Q: Which surface of the target, the NinB protein, does this minibinder cover?

Target: MIGGMIGTAEEIIHWLFEQPKGEQLYEINERKRKRTLTQNAYYWAMLNQLGRVLKMPTSELHFRMLKEHAPYEVVSVRSDIDVSGYFRYFEEIGTGFAGGREFTHYRVYKGSSHMDSAEFSRLIDGAREECEAQGISVLTREEIARLRYVEVEG

Starting binder: VSLDDATPTPRKRVTLASGRVLNFSGLINARGEVLMVLLPLDEPLSPAEEREYGRVMERVIDEWIREAR

Backbone model:
């Protein structure tokens, strides 16, 4: 069978009472939940919700999460070099003068695609904390339970 | 300014007021000009260490320039 009715036991019982009485055969199977969200998808889903509440672009929120929770390096670069071609997530933290030239000091933040699992977990926790502070319900296992899809246990 | 002809400097170890040891690397061109200072970190700098960084970086650059002559 290619399709079927999906619902709680109560919903299935109600649906069956509405069907014509007769010879029609039905097959009822326990639905197995399939976890389809990734850690990355979960993070971006939280930022999307946060962006709607705060009326802020998701990219700006991402950069704020990186500034607050991501590892960073310090890089000092000749001030006449445009760093936007080399670094994506950075901020200026000062200037100095050495060797007859001005240098600009930057914090350069690690992008989420380059993080190991421990680093990324800290980023996720930061996004969850901000969501909680704003009273935002983020995607939970319960919200996943309401989605119509096949779920496979463990 | 171009990084095309830049090469790595020798490593420079510096001890901060906190006691933390930093290992500086840089990029220097054929004319002896330092273009970039790289500071690999295993932990973030503290706020006090960040305030100290500028003076330490200036000293490191001056030393590299002298060594390149």
């Amino acid at each position: 069978m290619i399709g079927g009715m999906i619902g709680t036991a109560e919903e299935i019982i109600h649906w069956l009472f509405e069907q014509p009485k007769g010879e029609q055969l039905y097959e009822i199977n326990e639905r197995k939940r399939k976890r389809t969200l990734t850690q990355n998808a979960y993070y971006w889903a939280m930022l999307n919700q946060l962006g709607r509440v705060l009326k802020m672009p998701t990219s700006e929120l991402h950069f704020r999460m990186l500034k607050e929770h991501a590892p960073y390096e310090v890089v000092s670069v000749r001030s006449d070099i445009d760093v936007s071609g080399y670094f994506r997530y950075f901020e200026e933290i000062g200037t100095g003068f050495a060797g007859g030239r001005e240098f600009t000091h930057y914090r350069v933040y690690k992008g989420s695609s380059h993080m190991d699992s421990a680093e990324f977990s800290r980023l996720i926790d930061g996004a969850r904390e901000e969501c909680e502070a704003q009273g935002i319900s983020v995607l939970t296992r319960e919200e996943i339970a309401r989605l119509r899809y096949v779920e496979v246990e463990g | 300014v171009s990084l095309d002809d830049a090469t790595p400097t020798p490593r420079k170890r510096v001890t901060l007021a906190s006691g933390r040891v930093l290992n500086f690397s840089g990029l220097i061109n054929a004319r002896g000009e330092v273009l970039m200072v790289l500071l690999p970190l295993d932990e973030p700098l503290s706020p006090a260490e960040e305030r100290e960084y500028g003076r330490v970086m200036e000293r490191v650059i001056d030393e590299w320039i002298r060594e390149a002559r």

A: Mostly a set of strands. The binder's third strand pairs with target V74, S76 and R78, its helix lies across target A98, F103 and H105, and its N-terminal loop reaches target I81 and Y86. Every structure, gain, loss and neutral result here is computed rather than measured. Mutations carry forward only when a trial scores above the working design.

Q: Binder E58, in the helix, touches target F97 and A98 and hydrogen-bonds to the F97 backbone. What does E58L do?

A: It scores below the start, with no reliable placement on the target. Leucine's inability to make that hydrogen bond may contribute.

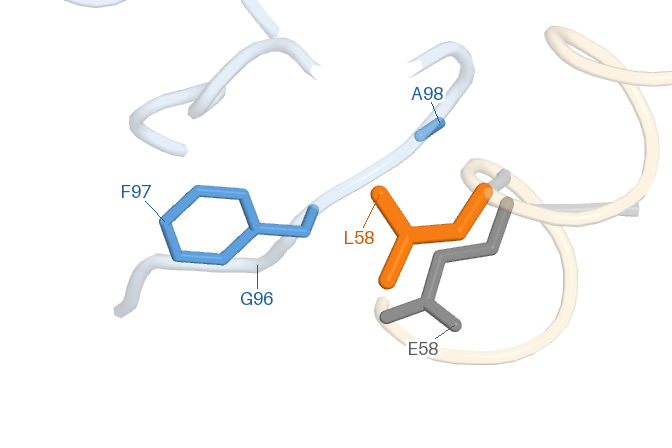
E58L beside target G96, F97 and A98, with the old side chain gray, the new one orange and target residues blue. Dashes in these pictures mark polar contacts in a single prediction; a bond that most other predictions lack is treated as absent in the text.

Q: And V37F/Y53Q/E58W? Besides E58's contacts, strand residue V37 pairs with target S76, and helix residue Y53 meets target V74, S76 and H105.

A: A large predicted loss, leaving no dependable complex. Crowding and lost tyrosine packing are plausible but inseparable causes.

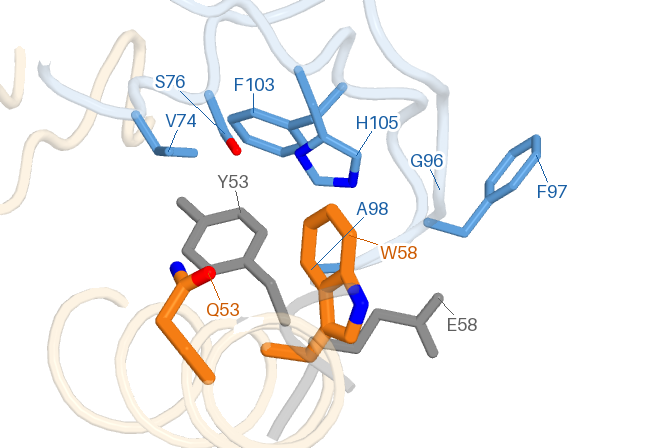
E58W and Y53Q near target V74, S76, F97 and H105.

Q: What about P40R, at a loop position without steady target contact?

A: The modelled interface improves, so P40R joins the working design. R40 has no steady partner either, though binder L38 now touches target E73 and binder L3 reaches target I81. Other contacts vanish, including E58's hydrogen bond, so the cause is unclear.

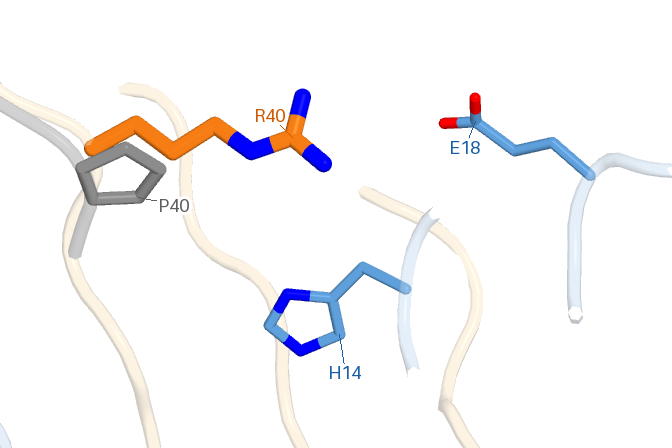
P40R, with the old binder overlaid on the new pose, and target H14 and E18.

Q: Strand residue L35 pairs with and rests against target R78. How does L35V fare?

A: It is predicted to be tolerated. Valine keeps both contacts, and backbone pairing presumably has no need for leucine.

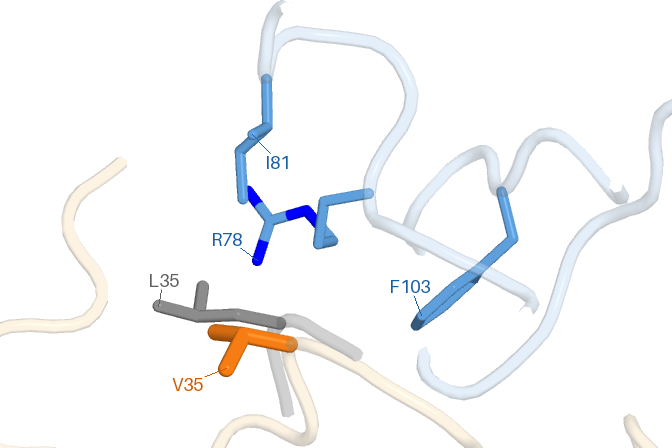
L35V near target R78, I81 and F103.

Q: Its neighbor M36 lies against target V75 and V77. What of M36A?

A: It scores level with the working design. Alanine retains only V77, suggesting the long side chain is dispensable.

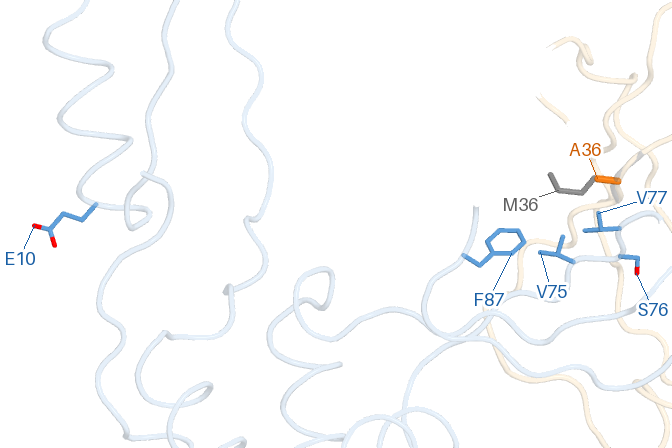
M36A near target V75, V77 and F87.

Q: Take L3V/Y53W/E58F. Loop residue L3 touches target I81 and Y86; Y53 meets target V74, S76 and H105; E58 meets target F97 and A98.

A: The modelled interface deteriorates. F58 adds target G96 and H105, but V3 keeps only I81 and W53 only V74. Losing the tyrosine's hydrogen bond to S76 may matter, though this trial cannot isolate it.

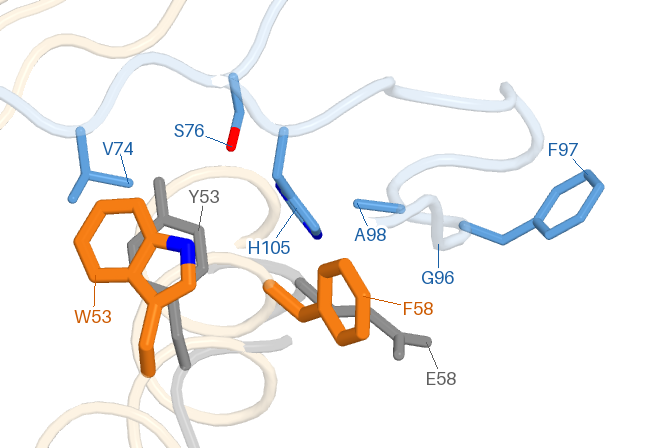
Y53W and E58F near target V74, S76, F97 and H105.

Q: And T9I/E33N/L35W? In the loops, T9 has no steady partner and E33 forms salt bridges with target R78 and R101. L35 also meets R78.

A: This scores far below the working design and yields no trustworthy pose. Removing the charge or adding tryptophan's bulk could be responsible.

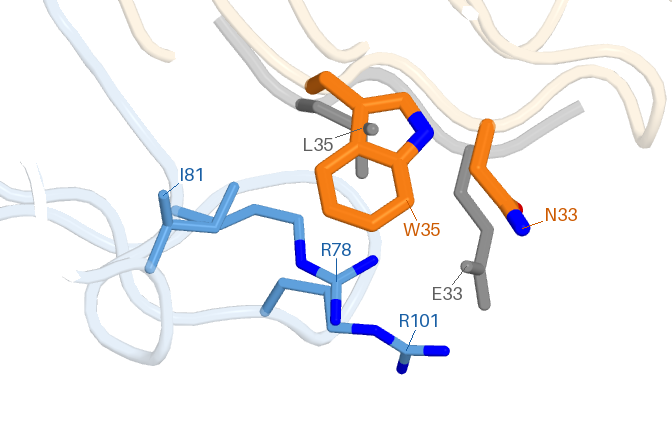
L35W and E33N near target R78, I81 and R101.

Q: What about L3M/E33H/M36I, changing the partners of target I81 and Y86, R78 and R101, and V75 and V77, respectively?

A: It is predicted to be severely damaging. All three new residues merely graze the target. Both trials replacing E33 fare badly, which suggests its salt bridges matter, although neither changes it alone.

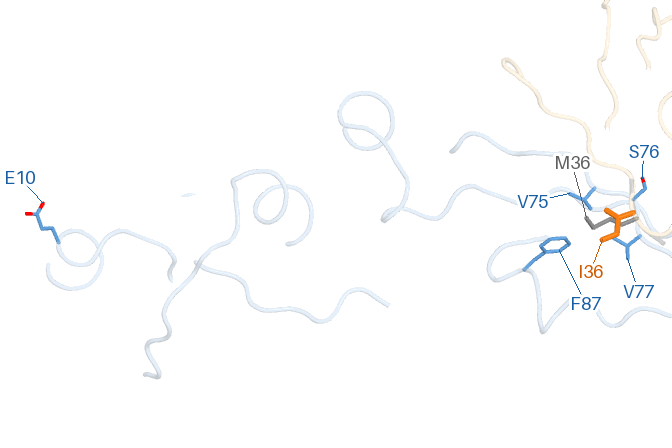
M36I near target V75, S76 and V77.

Q: V37 pairs with target S76 through the backbone. What happens with V37Y?

A: The modelled interface deteriorates sharply. Tyrosine adds a hydrogen bond to S76 and touches target F103, but binder Y53 loses S76 and H105, and binder L39 loses its packing against V74. The ring probably displaces its neighbors.

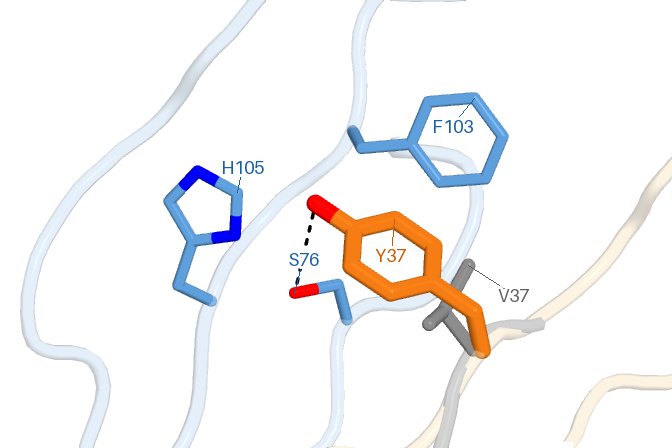
V37Y near target S76, F103 and H105.

Q: And D4I/M57R/I61Y? Loop residue D4 grazes target Y86; in the helix, M57 touches target S76, and I61 target A98 and F103.

A: The predicted loss is large. I4 has no steady partner, R57 meets target H105, and Y61 adds target G99. Binder Y53 and L39 lose the same contacts as with V37Y, again suggesting crowding.

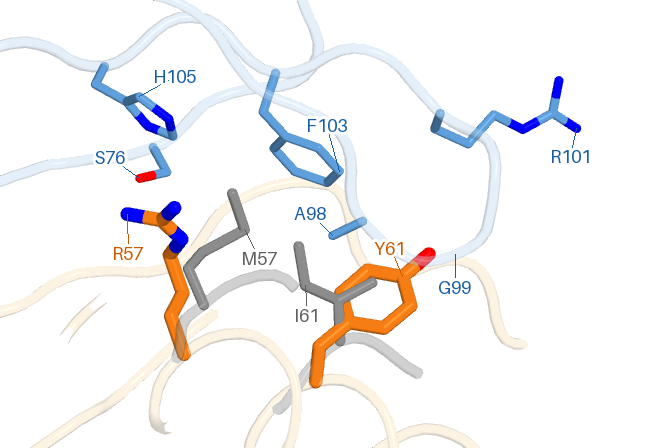
I61Y and M57R near target S76, A98, F103 and H105.

Q: Strand residue L38 rests against target E73. How does L38H compare?

A: It scores about the same. Histidine adds a hydrogen bond to E73, perhaps only replacing bonds to water.

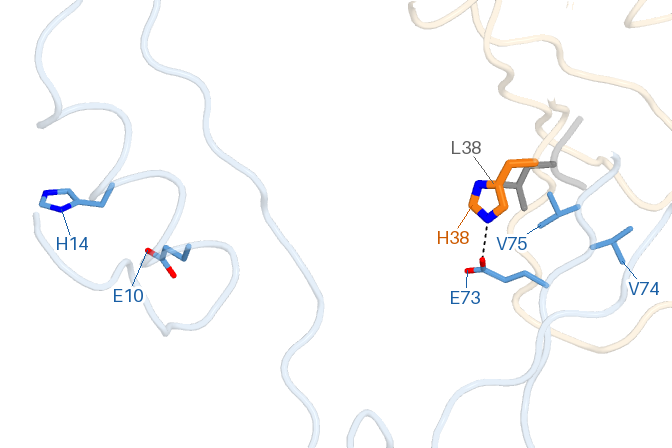
L38H near target E73, V74 and V75.

Q: What about M57I alone, where methionine lies against target S76?

A: A predicted gain, and it is kept. I57 only brushes target S76 and H105, while binder R40 gains a salt bridge with target E73. The compact side chain may let the binder settle differently.

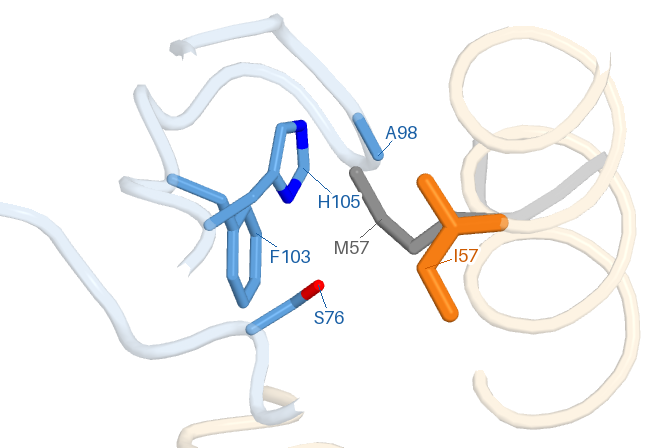
M57I near target S76, F103 and H105.

Q: I61 sits against target A98 and F103. What does I61L do?

A: It scores far below the working design. Leucine touches the same residues, so the contacts do not explain this; isoleucine's shape may matter.

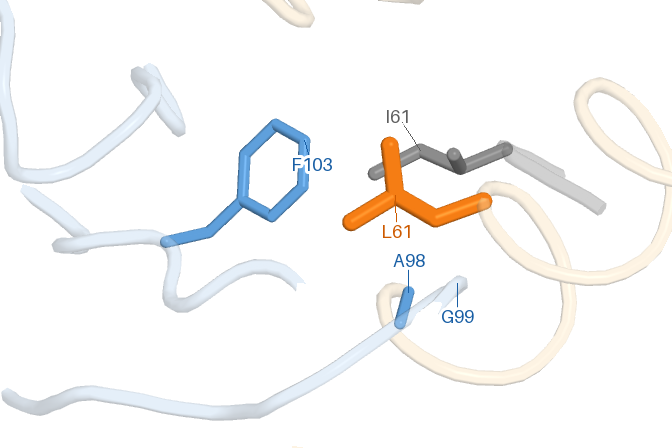
I61L near target A98, G99 and F103.

Q: And L3V alone, given leucine's contacts with target I81 and Y86?

A: The prediction is neutral. Valine makes no lasting contact, so that packing appears to contribute little.

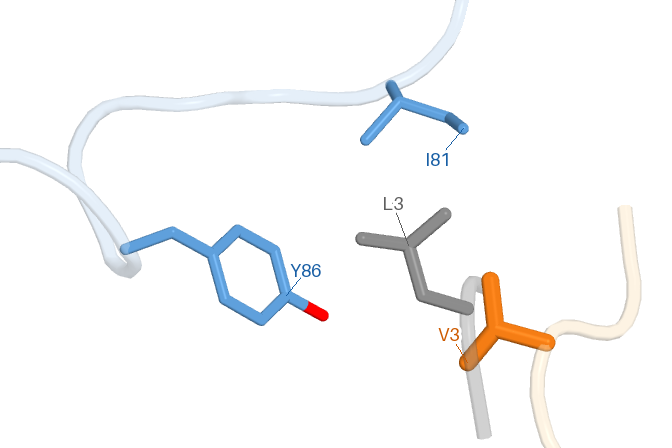
L3V near target I81 and Y86.

Q: At the N-terminus, V1 touches target D80 and I81. What of V1I?

A: It is predicted to be tolerated. The extra carbon finds no new partner.

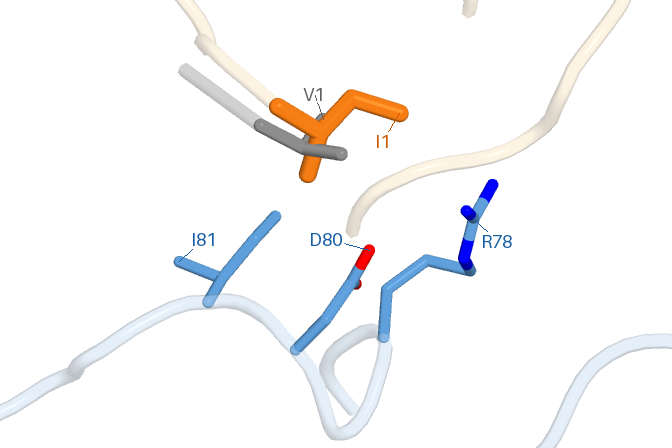
V1I near target R78, D80 and I81.

Q: R40 now has a salt bridge with target E73. What does the reversal R40P do?

A: It brings a predicted loss, so arginine stays. Proline only skims E73, and binder L38 shifts from E73 to target V75. This suggests a positive charge helps here, though arginine's original gain came without the bridge, so loop shape may count too.

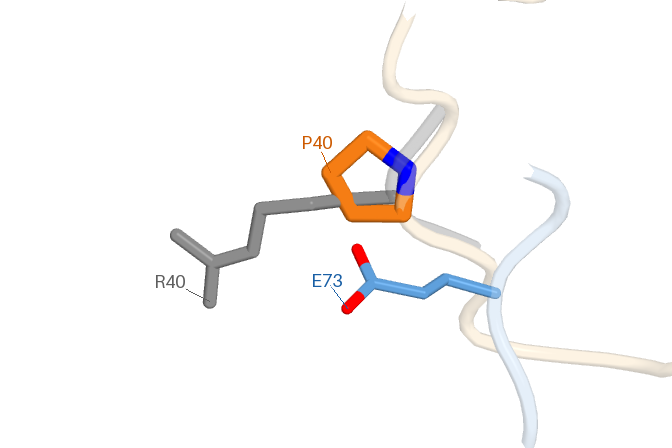
R40P beside target E73.

Q: Strand residue L39 pairs with and packs against target V74. How about L39Y?

A: It is predicted to be strongly damaging. Both contacts persist, while binder L38 again trades target E73 for V75. The ring may fit poorly, but the contacts hardly explain so large an effect.

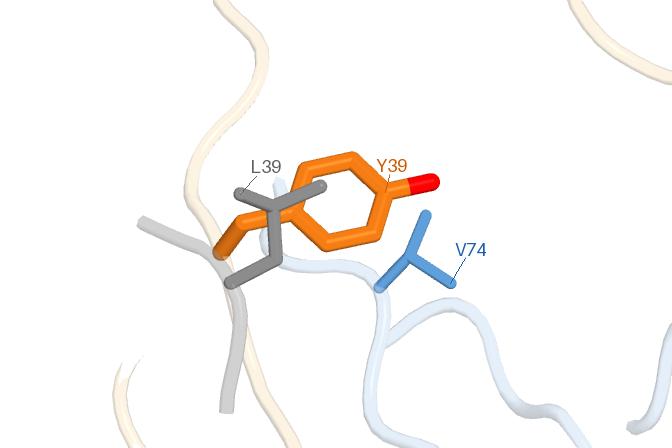
L39Y beside target V74.

Q: And V34A/L41R/I57L? Loop residues V34 and L41 touch target F103 and Y72, respectively; I57 brushes target S76 and H105.

A: It scores below the working design. A34 makes only faint contact, L57 rests on S76, and R41 meets target V74, close to target R107. Binder E50 loses its salt bridge to R107, and binder P44 and L45 release Y72. Charge repulsion is a plausible contributor.

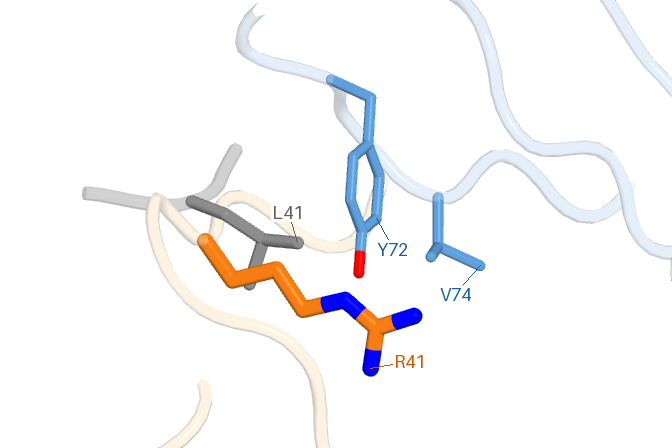
L41R near target Y72 and V74.

Q: What about L38R/G54I/W64F? L38 touches target E73, while helix residues G54 and W64 have no steady partners.

A: The modelled interface improves, and all three are kept. R38 forms a salt bridge with E73 and touches target V75, I54 reaches target H105, and F64 remains without a partner. Binder S2 and L3 gain hydrogen bonds to target Y86. Charge pairing and added packing may both help, but neither is isolated.

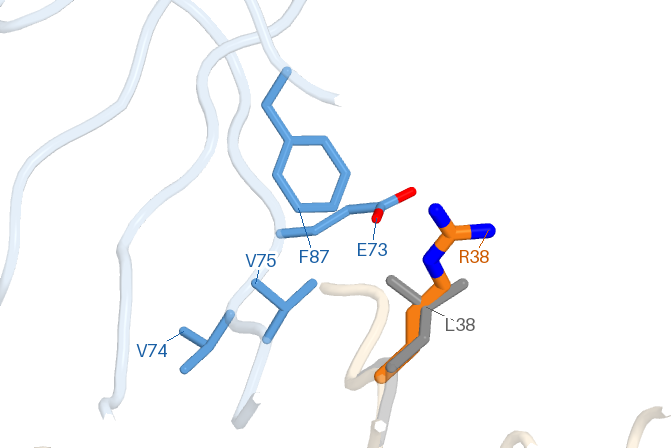
L38R near target E73, V75 and F87.

Q: Which design comes out best overall?

A: The one carrying L38R/P40R/G54I/M57I/W64F, which scores far above the start and has a confidently predicted interface.

Final binder: VSLDDATPTPRKRVTLASGRVLNFSGLINARGEVLMVRLRLDEPLSPAEEREYIRVIERVIDEFIREAR

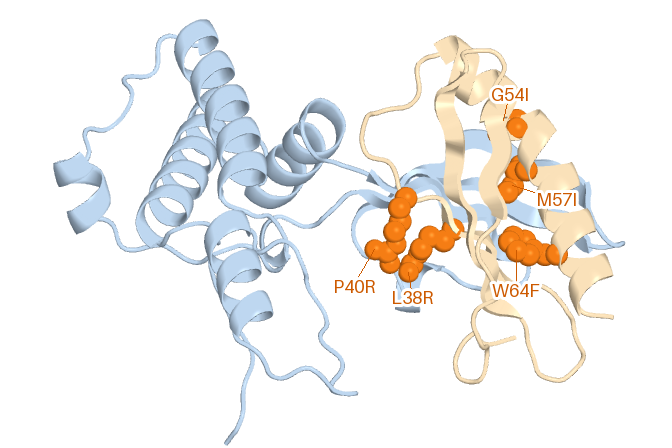
The final complex, with the target pale blue, the binder pale orange and side chains that differ from the start as orange spheres.

Q: What does this target want from a binder?

A: The predictions favor a strand whose positions 35, 37 and 39 pair with target R78, S76 and V74, using modest aliphatic side chains. Around it they favor complementary charges: binder E33 facing target R78 and R101, binder E50 facing target R107, and arginines at 38 and 40 facing target E73. On the binder's helix, they favor Y53 hydrogen-bonded to target S76, isoleucine at 57 and perhaps 54 near target H105, isoleucine at 61 against target A98 and F103, and glutamate at 58.

Binder positions 1, 3, 35 and 36 accept the aliphatic swaps tried singly. The predictions disfavor aromatic bulk at 37 and 39, leucine at 61 and, less certainly, removing the charge at 33 or placing a positive one near target R107.